# Shaping a minibinder against a family 1 glycosyltransferase

The target is a glycosyltransferase family 1 protein, or possibly one domain of it. Its binding site is largely helical, with aromatic and aliphatic side chains set among arginines and lysines.

Target sequence: MSTLPIVCLALGDFYGLGDQYVSRMYEMLGRHCDRPFQLYCYTDRARRLPAAVETRDCAGWSELDRPGMRATTRKLGLFNPAYLPFEEFLYLDLTLVIRSAMRPLLEFATGSDKDLVIVDDWHHEGYNSSVMRIRPQPLRFVYDAFVAGERYPQKVLGDQEFLHAVIARRGAQARVDLFPAGQVISYKQAVRTGRRDPGLARRMVDEAVIVKFHGEPRMHEAFDPFHHFWRIRLRDWAHGRWRSPVPTRELKREWLGGPGRQA

Starting binder, 76 residues with four helices: IDYEELFDAINTPESQEEPLDAPDFEAFLERALADAEGLLEGDSNGEMDPLDREEIEESRDAIRRALREVRRRKRR

A model of the two together, with the target as the first chain:
Amino acid sequence: MSTLPIVCLALGDFYGLGDQYVSRMYEMLGRHCDRPFQLYCYTDRARRLPAAVETRDCAGWSELDRPGMRATTRKLGLFNPAYLPFEEFLYLDLTLVIRSAMRPLLEFATGSDKDLVIVDDWHHEGYNSSVMRIRPQPLRFVYDAFVAGERYPQKVLGDQEFLHAVIARRGAQARVDLFPAGQVISYKQAVRTGRRDPGLARRMVDEAVIVKFHGEPRMHEAFDPFHHFWRIRLRDWAHGRWRSPVPTRELKREWLGGPGRQA
Amino acid sequence: IDYEELFDAINTPESQEEPLDAPDFEAFLERALADAEGLLEGDSNGEMDPLDREEIEESRDAIRRALREVRRRKRR
Repeated sequence: MSTLPIVCLALGDFYGLGDQYVSRMYEMLGRHCDRPFQLYCYTDRARRLPAAVETRDCAGWSELDRPGMRATTRKLGLFNPAYLPFEEFLYLDLTLVIRSAMRPLLEFATGSDKDLVIVDDWHHEGYNSSVMRIRPQPLRFVYDAFVAGERYPQKVLGDQEFLHAVIARRGAQARVDLFPAGQVISYKQAVRTGRRDPGLARRMVDEAVIVKFHGEPRMHEAFDPFHHFWRIRLRDWAHGRWRSPVPTRELKREWLGGPGRQA
Repeated sequence: IDYEELFDAINTPESQEEPLDAPDFEAFLERALADAEGLLEGDSNGEMDPLDREEIEESRDAIRRALREVRRRKRR
């Protein structure tokens, strides 16, 4: 089985946590990716990372910075084969927990003949770009359209909205596959579900491969007891809902895992 | 304040301790209120997801209510 290229993007200070997020990603991959892989960290600055992680420079991707759009538009560089010289690769956002064996997710992603395998967004019509399998050469039109300044009548604030819009404009939906429901889940959606149905929220987390932290609260805030309590628990606690809606401590433990987590 | 111990105590279903009487809880709530208000002020351009903003506003209001109750209990 050939080595799977896995790509992450670490830009700026990243809450002072960028090196740790990449190192934790590498360790989670070591525990849950049951095939040979190479992690590539695309970054704009020097990083202190495990020796096995390959660093690539993306400081020069400034053609992707766009006033009025989210900083995540740099992710559109993943569709440039000059930047990503792979036949295909798996992209992972840093703000996620890989909590179980990746085999079913990887078998789906690599078994699909589509150019893009992506998450169906949990809250809005469109895609979530937190986990993607990309074949950059056939998808270069995404990068080219953005650099050319292509615009749409609807509001496009970030990379995933742009990706959805350009695929629709080109009639390229047949080139896209969606990860099976439940493989990659939203932490925030699990929390909201757990307020109504804690058993369902627990099953959502237990059956997921990846739990993605997006929007508010941020991942580091969800894992911090002070921010976790007032962001997630206080409103429910004040209304007598005492049980935790999702197993956040278990997710934090998985993220912190590896040889030293018990010490 | 040991937030890990406070977090664990508050999330224990059978806890008989009333958090509103805890000696450090007022300071916790004051800090949480400042953070919630700072997030809402920082979103003056309306870029935050509307559901995220609504949840922060609800938390802010819950913090205000809890502060009033904590302060009321201290006057006794």

Every structure and outcome here is a computed prediction, with no affinity measurement behind it. Each trial mutates the current lead, the best design so far, and is compared with it. Residues numbered up to 76 below are the binder's, and all higher numbers are the target's.

## Trial 1: Glu4 to Ile and Phe28 to Gln

Is binding better after Glu4 to Ile and Phe28 to Gln, or not?

Prediction: Not. It's worse.

In the current lead, Glu4 on helix 1 touches target Pro225, and Phe28 on helix 3 rests against Phe226 and Phe229. The variant cannot be placed reliably on the target. Polar glutamine is plausibly a poor partner for those rings, but either mutation could be responsible. Neither is kept.

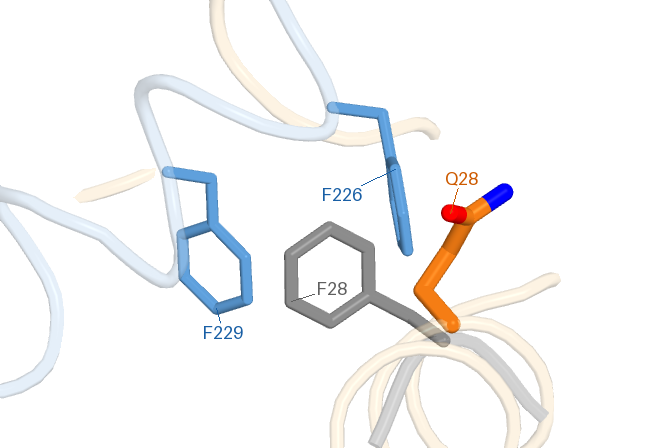
Phe28 to Gln beside target Phe226 and Phe229, with the old side chain gray, the new one orange and target residues blue. These views use one predicted model apiece and draw its polar contacts as dashes; a bond that most other predictions lack is treated as absent in the text.

## Trial 2: Asp52 to His

Does Asp52 to His render the binder less effective at binding the target?

Prediction: Yes, far less effective.

Asp52 on helix 4 forms salt bridges with target Lys188 and Arg192 and hydrogen-bonds to the Glu216 backbone. Histidine is bulkier and lacks the negative charge, which probably explains why no dependable bound arrangement emerges. Aspartate stays.

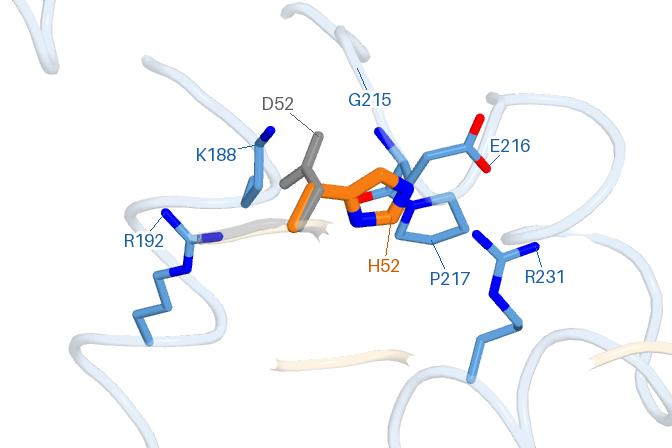
Asp52 to His, overlaid on the earlier pose, with target Lys188, Arg192, Glu216 and Arg231.

## Trial 3: Phe7 to Glu

Consider Phe7 to Glu. Does it raise, lower, or preserve binding?

Prediction: Roughly preserves it.

Phe7 on helix 1 lies against target Pro225, His228 and Arg249, whereas glutamate finds no lasting partner. The ring apparently contributes little in this design. The current lead stands.

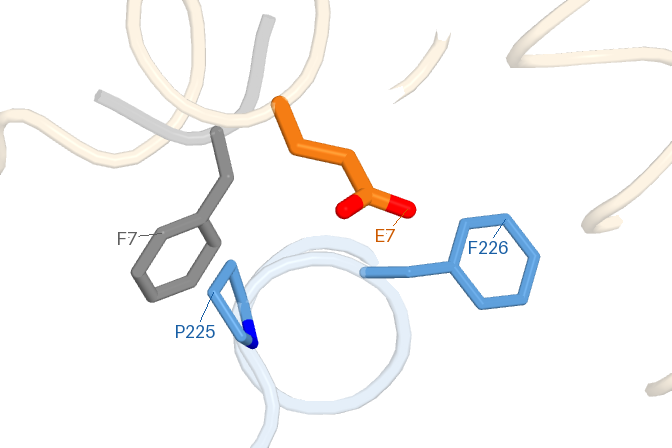
Phe7 to Glu near target Pro225 and Phe226, with the old binder overlaid on the new pose.

## Trial 4: Arg31 to Gln and Ser59 to Lys

In which direction do Arg31 to Gln and Ser59 to Lys shift affinity?

Prediction: Downward; affinity likely drops sharply.

Arg31 on helix 3 leans on target Phe226, while Ser59 on helix 4 sits against Trp230 and hydrogen-bonds to its backbone. The variant's placement is uncertain. Lysine may be too long for serine's spot, though the two effects cannot be separated. Both mutations are dropped.

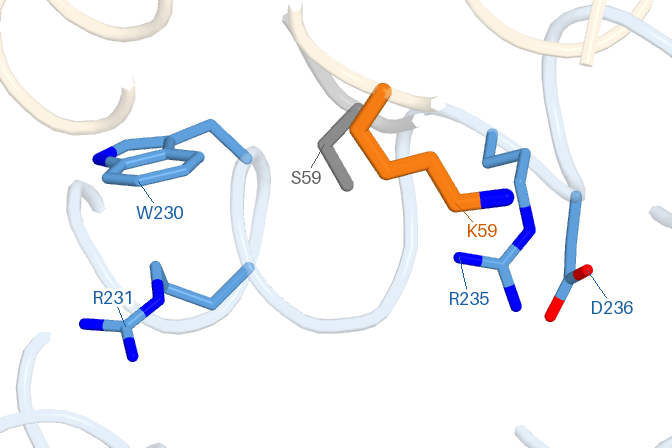
Ser59 to Lys, overlaid on the earlier pose, with target Trp230, Arg231, Arg235 and Asp236.

## Trial 5: Asn11 to Phe

Is binding better after Asn11 to Phe, or not?

Prediction: Better, yes, by a wide margin.

Asn11, in the loop after helix 1, hydrogen-bonds to target Arg233. Phenylalanine instead nestles among Phe229, Trp237 and Trp242. Burying a ring in this aromatic cluster seems to outweigh losing that bond, along with the contacts of Phe7 with Pro225 and Phe25 with Phe229. This becomes the current lead.

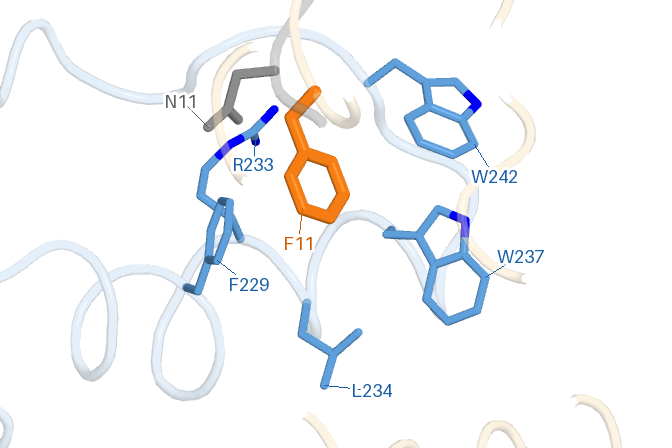
Asn11 to Phe with target Phe229, Arg233, Leu234, Trp237 and Trp242.

## Trial 6: Phe7 to Met

Does Phe7 to Met make the binder less effective?

Prediction: Yes, less effective.

Phe7 now touches target Phe229, while methionine holds no consistent contact. In this arrangement, a flexible chain may be unable to replace the ring-to-ring packing. The current lead is unchanged.

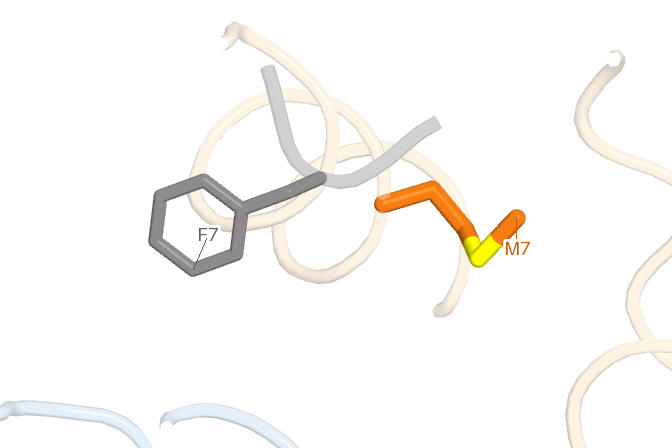
Phe7 to Met, with the old binder overlaid on the new pose and no target residue near enough to draw.

## Trial 7: Leu51 to Glu

Consider Leu51 to Glu. Does it raise, lower, or preserve binding?

Prediction: Preserves it, more or less.

Leu51 on helix 4 touches target Arg192. Glutamate keeps that contact and adds a salt bridge, but the attraction may only repay the cost of pulling water away from the charges. Leucine stays.

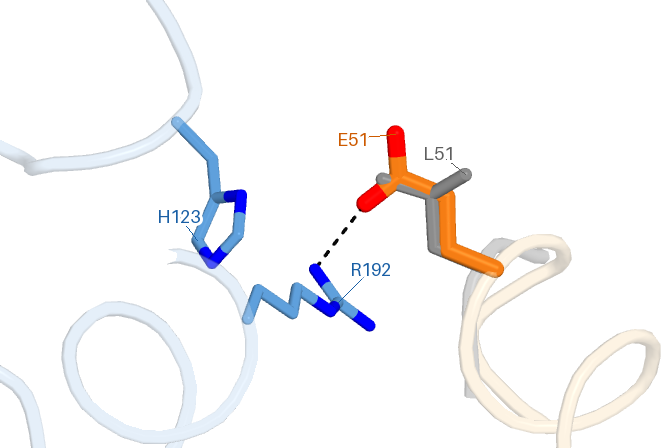
Leu51 to Glu with target His123 and Arg192.

## Trial 8: Ile10 to Asp

Which way does Ile10 to Asp shift affinity?

Prediction: Downward; affinity likely drops a long way.

Loop residue Ile10 has no regular target partner. Aspartate meets target Arg243 and hydrogen-bonds to the Ser244 backbone, while Glu4 gains a backbone hydrogen bond with Arg249 and Phe7 reaches Phe223 and Pro225. These gains do not explain the result. The variant is set aside.

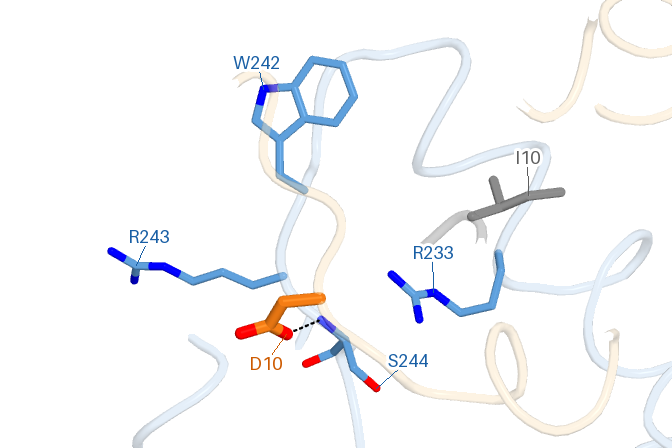
Ile10 to Asp with target Arg233, Trp242, Arg243 and Ser244, the old binder overlaid on the new pose.

## Trial 9: Pro19 to Ile

Is binding better after Pro19 to Ile, or not?

Prediction: Better, yes.

Either residue touches target Trp237 from helix 2. The gains appear in helix 1: Glu4 forms a salt bridge with Lys252, the Leu6 backbone hydrogen-bonds to Arg233, and Phe7 meets Phe223. Removing proline's backbone constraint may let this end of the binder settle differently. This becomes the current lead.

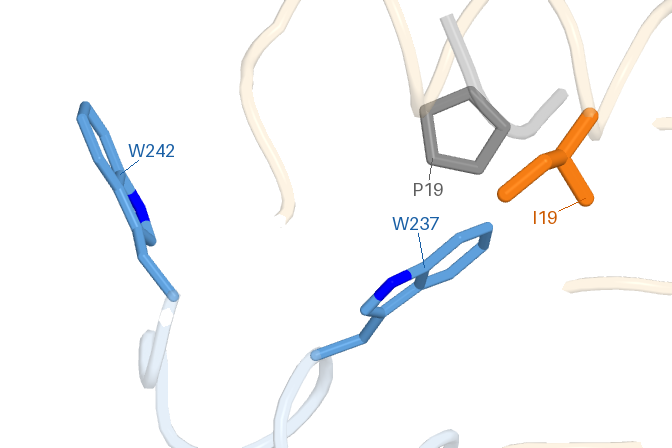
Pro19 to Ile with target Trp237 and Trp242.

## Trial 10: Phe7 to Met and Ile10 to Asp

Do Phe7 to Met and Ile10 to Asp together render the binder less effective?

Prediction: No, more effective.

Phe7 by now sits among target Phe223, Pro225, His228, Thr248 and Arg249, and methionine keeps all these neighbors. Its backbone still bonds to Arg233 but exchanges Ser244 for His228. Ile10 touches Trp242 and Arg243; aspartate retains Arg243 and hydrogen-bonds to the Ser244 backbone. Binder Asp8 gains contact with Pro247 and bonds to the Thr248 and Arg249 backbones, while Asp49 loses its salt bridge with Lys188.

Each mutation alone lowers predicted binding in an earlier lead. The reversal could come from their pairing, from Ile19, or from both. The pair is carried forward.

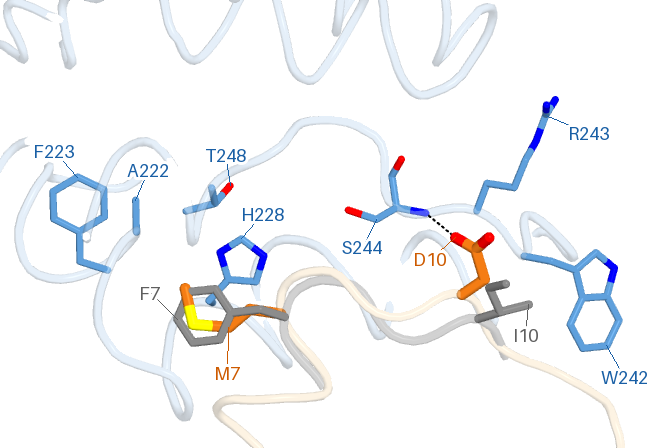
Phe7 to Met and Ile10 to Asp with target Phe223, His228, Trp242, Arg243, Ser244 and Thr248.

## Trial 11: Ser59 to Glu

Consider Ser59 to Glu. Does it raise, lower, or preserve binding?

Prediction: Lowers it.

Ser59 hydrogen-bonds to target Arg235 and the backbones of Trp230 and Arg231. Glutamate touches the same residues but trades those bonds for a salt bridge with Arg231, and Glu55 loses its bridge to Arg195. A small hydroxyl seems to suit this spot better than a long charged chain, consistent with trial 4. Serine stays.

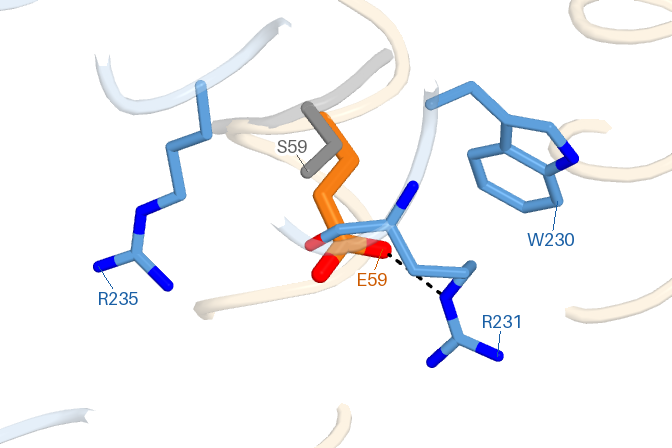
Ser59 to Glu with target Trp230, Arg231 and Arg235.

## Trial 12: Phe28 to Val and Ile63 to Met

In which direction do Phe28 to Val and Ile63 to Met move affinity?

Prediction: Downward; affinity likely falls steeply.

Valine keeps Phe28's contact with target Phe226 but misses Phe229. On helix 4, methionine touches Trp230 and Leu234, as Ile63 does. Phe11 also loses Phe229, and Ser59 its bond to the Arg231 backbone. Looser packing around Phe229 is a plausible cause, although neither mutation is tested alone. Both are discarded.

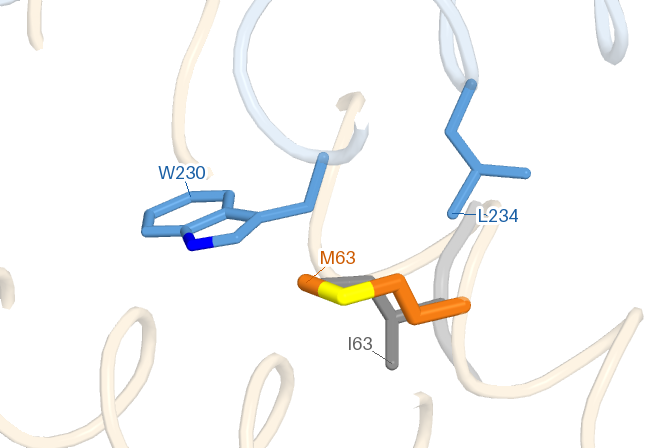
Ile63 to Met with target Trp230 and Leu234.

## Trial 13: Glu55 to Pro

Is binding better after Glu55 to Pro, or not?

Prediction: Not better; about unchanged.

Glu55 on helix 4 forms salt bridges with target Arg192, Arg195 and Arg235, while proline only grazes Arg235. The bridges from Asp52 to Arg192 and Glu58 to Arg235 also go, as does Asp52's packing against Lys188. New contacts may compensate: Phe28 with Trp230, Asp49 with His124, and Leu51 with His123. Glutamate is retained.

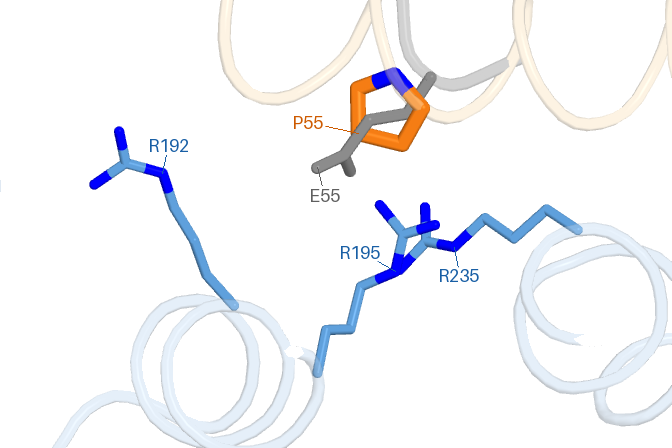
Glu55 to Pro with target Arg192, Arg195 and Arg235.

## Trial 14: Asp49 to Glu

Does Asp49 to Glu leave the binder less effective?

Prediction: No; about equally effective.

Asp49, in the loop before helix 4, just brushes target His124 and Lys188. Glutamate brushes only His124, and Glu58 loses its salt bridge with Arg235. Keeping the charge at a peripheral position probably disturbs little. The current lead stands.

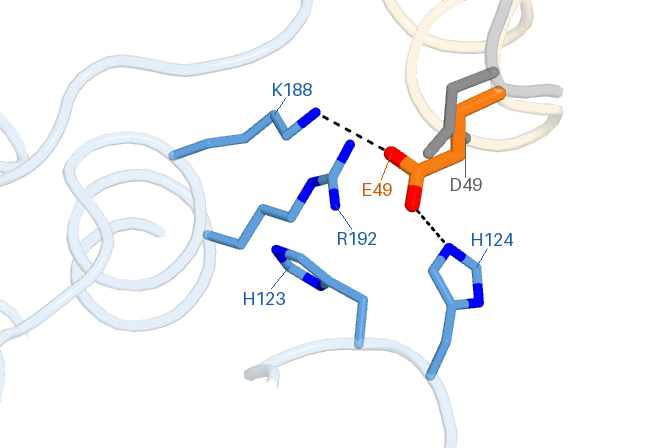
Asp49 to Glu with target His123, His124, Lys188 and Arg192.

## Trial 15: Glu5 to Asp and Asp35 to His

Consider Glu5 to Asp with Asp35 to His. Do they raise, lower, or preserve binding?

Prediction: They roughly preserve it.

On helix 1, Asp5 turns a glancing contact with target Arg249 into a salt bridge. On helix 3, His35 keeps aspartate's contacts with Phe226 and Trp230 and adds His227. The effects may be small or may cancel. Neither mutation is adopted.

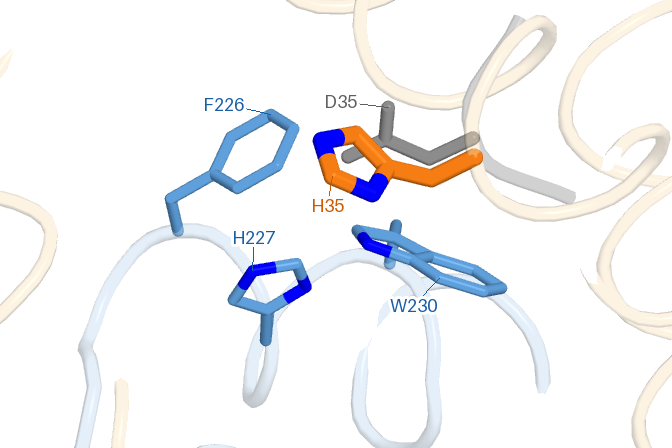
Asp35 to His with target Phe226, His227 and Trp230.

## Trial 16: Ala32 to Arg

Which way does Ala32 to Arg shift affinity?

Prediction: Downward; affinity likely drops greatly.

Ala32 on helix 3 sits against target Phe226 and Trp230, and arginine keeps only Trp230. Ile19 also parts from Trp237, Arg31 from Phe226, and Leu39 from Trp230. The long charged chain probably wedges the surfaces apart. Alanine stays.

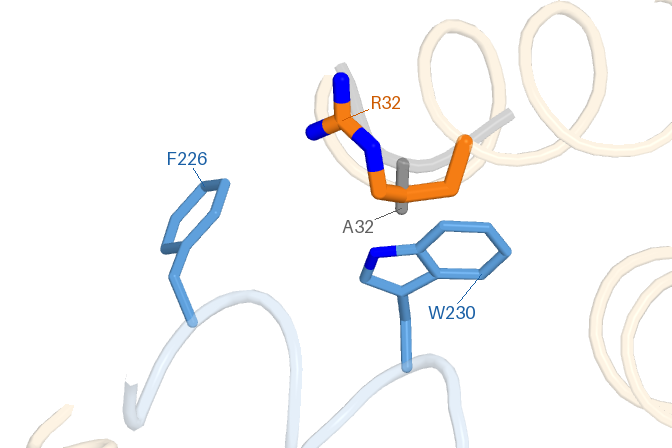
Ala32 to Arg with target Phe226 and Trp230.

## Trial 17: Ala32 to Leu

Is binding better after Ala32 to Leu, or not?

Prediction: Not. It's far worse.

Leucine still touches target Phe226 and Trp230, but Asp35 loses its packing against Trp230, Asp52 its packing against Lys188, and Ser59 its bond to the Arg231 backbone. Since charged and nonpolar replacements both fare badly, size is the likely problem. Alanine stays again.

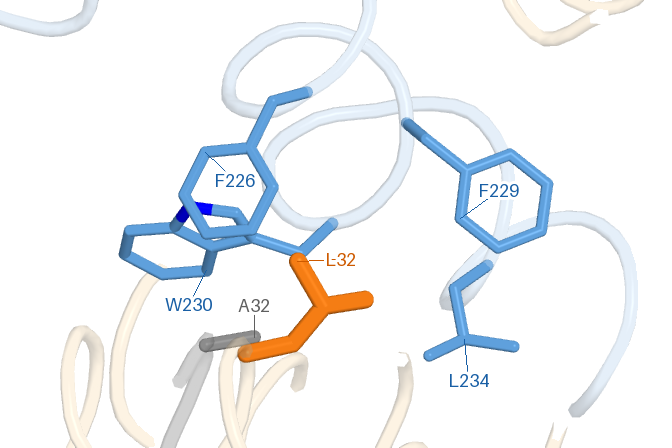
Ala32 to Leu with target Phe226, Phe229, Trp230 and Leu234.

## The resulting design

The best design comes from trial 10 and carries Phe7 to Met, Ile10 to Asp, Asn11 to Phe and Pro19 to Ile. It is predicted to bind far better than the starting binder, with a confidently modelled interface.

Final sequence: IDYEELMDADFTPESQEEILDAPDFEAFLERALADAEGLLEGDSNGEMDPLDREEIEESRDAIRRALREVRRRKRR

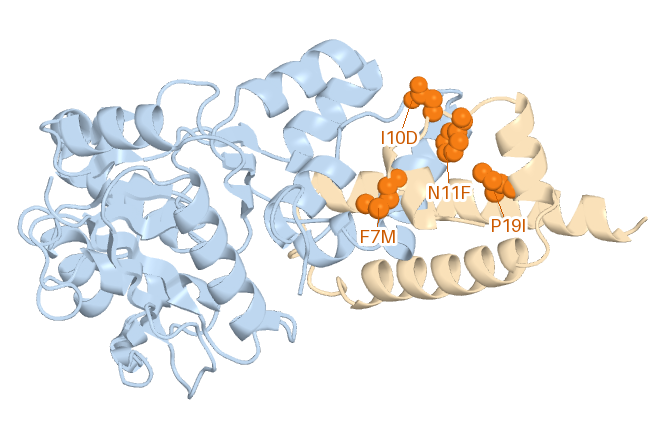
The final complex, with the target pale blue, the binder pale orange and side chains that differ from the start as orange spheres.

## What does this target want from a binder?

The predictions favor close coverage of the target's aromatic surface. That means an aromatic ring at binder position 11 against Phe229, Trp237 and Trp242, isoleucine over proline at 19, and a small alanine at 32 against Phe226 and Trp230. Phe28 and Ile63 extend this nonpolar face, though the evidence for keeping them comes only from paired mutations.

Among polar contacts, they favor aspartate at 52, facing target Lys188 and Arg192, and serine at 59, bonding to the target backbone. Positions 49, 51 and 55 tolerate the substitutions tried. Met7 and Asp10 are favored together alongside Ile19, so a mutation rejected in one setting can merit another try in a new one.

The predictions argue against bulk at 32, long charged chains at 59, and giving up the acid at 52. They also caution against adding salt bridges for their own sake: despite the site's many arginines, the variants with new bridges from positions 5, 51 and 59 show no gain in predicted binding.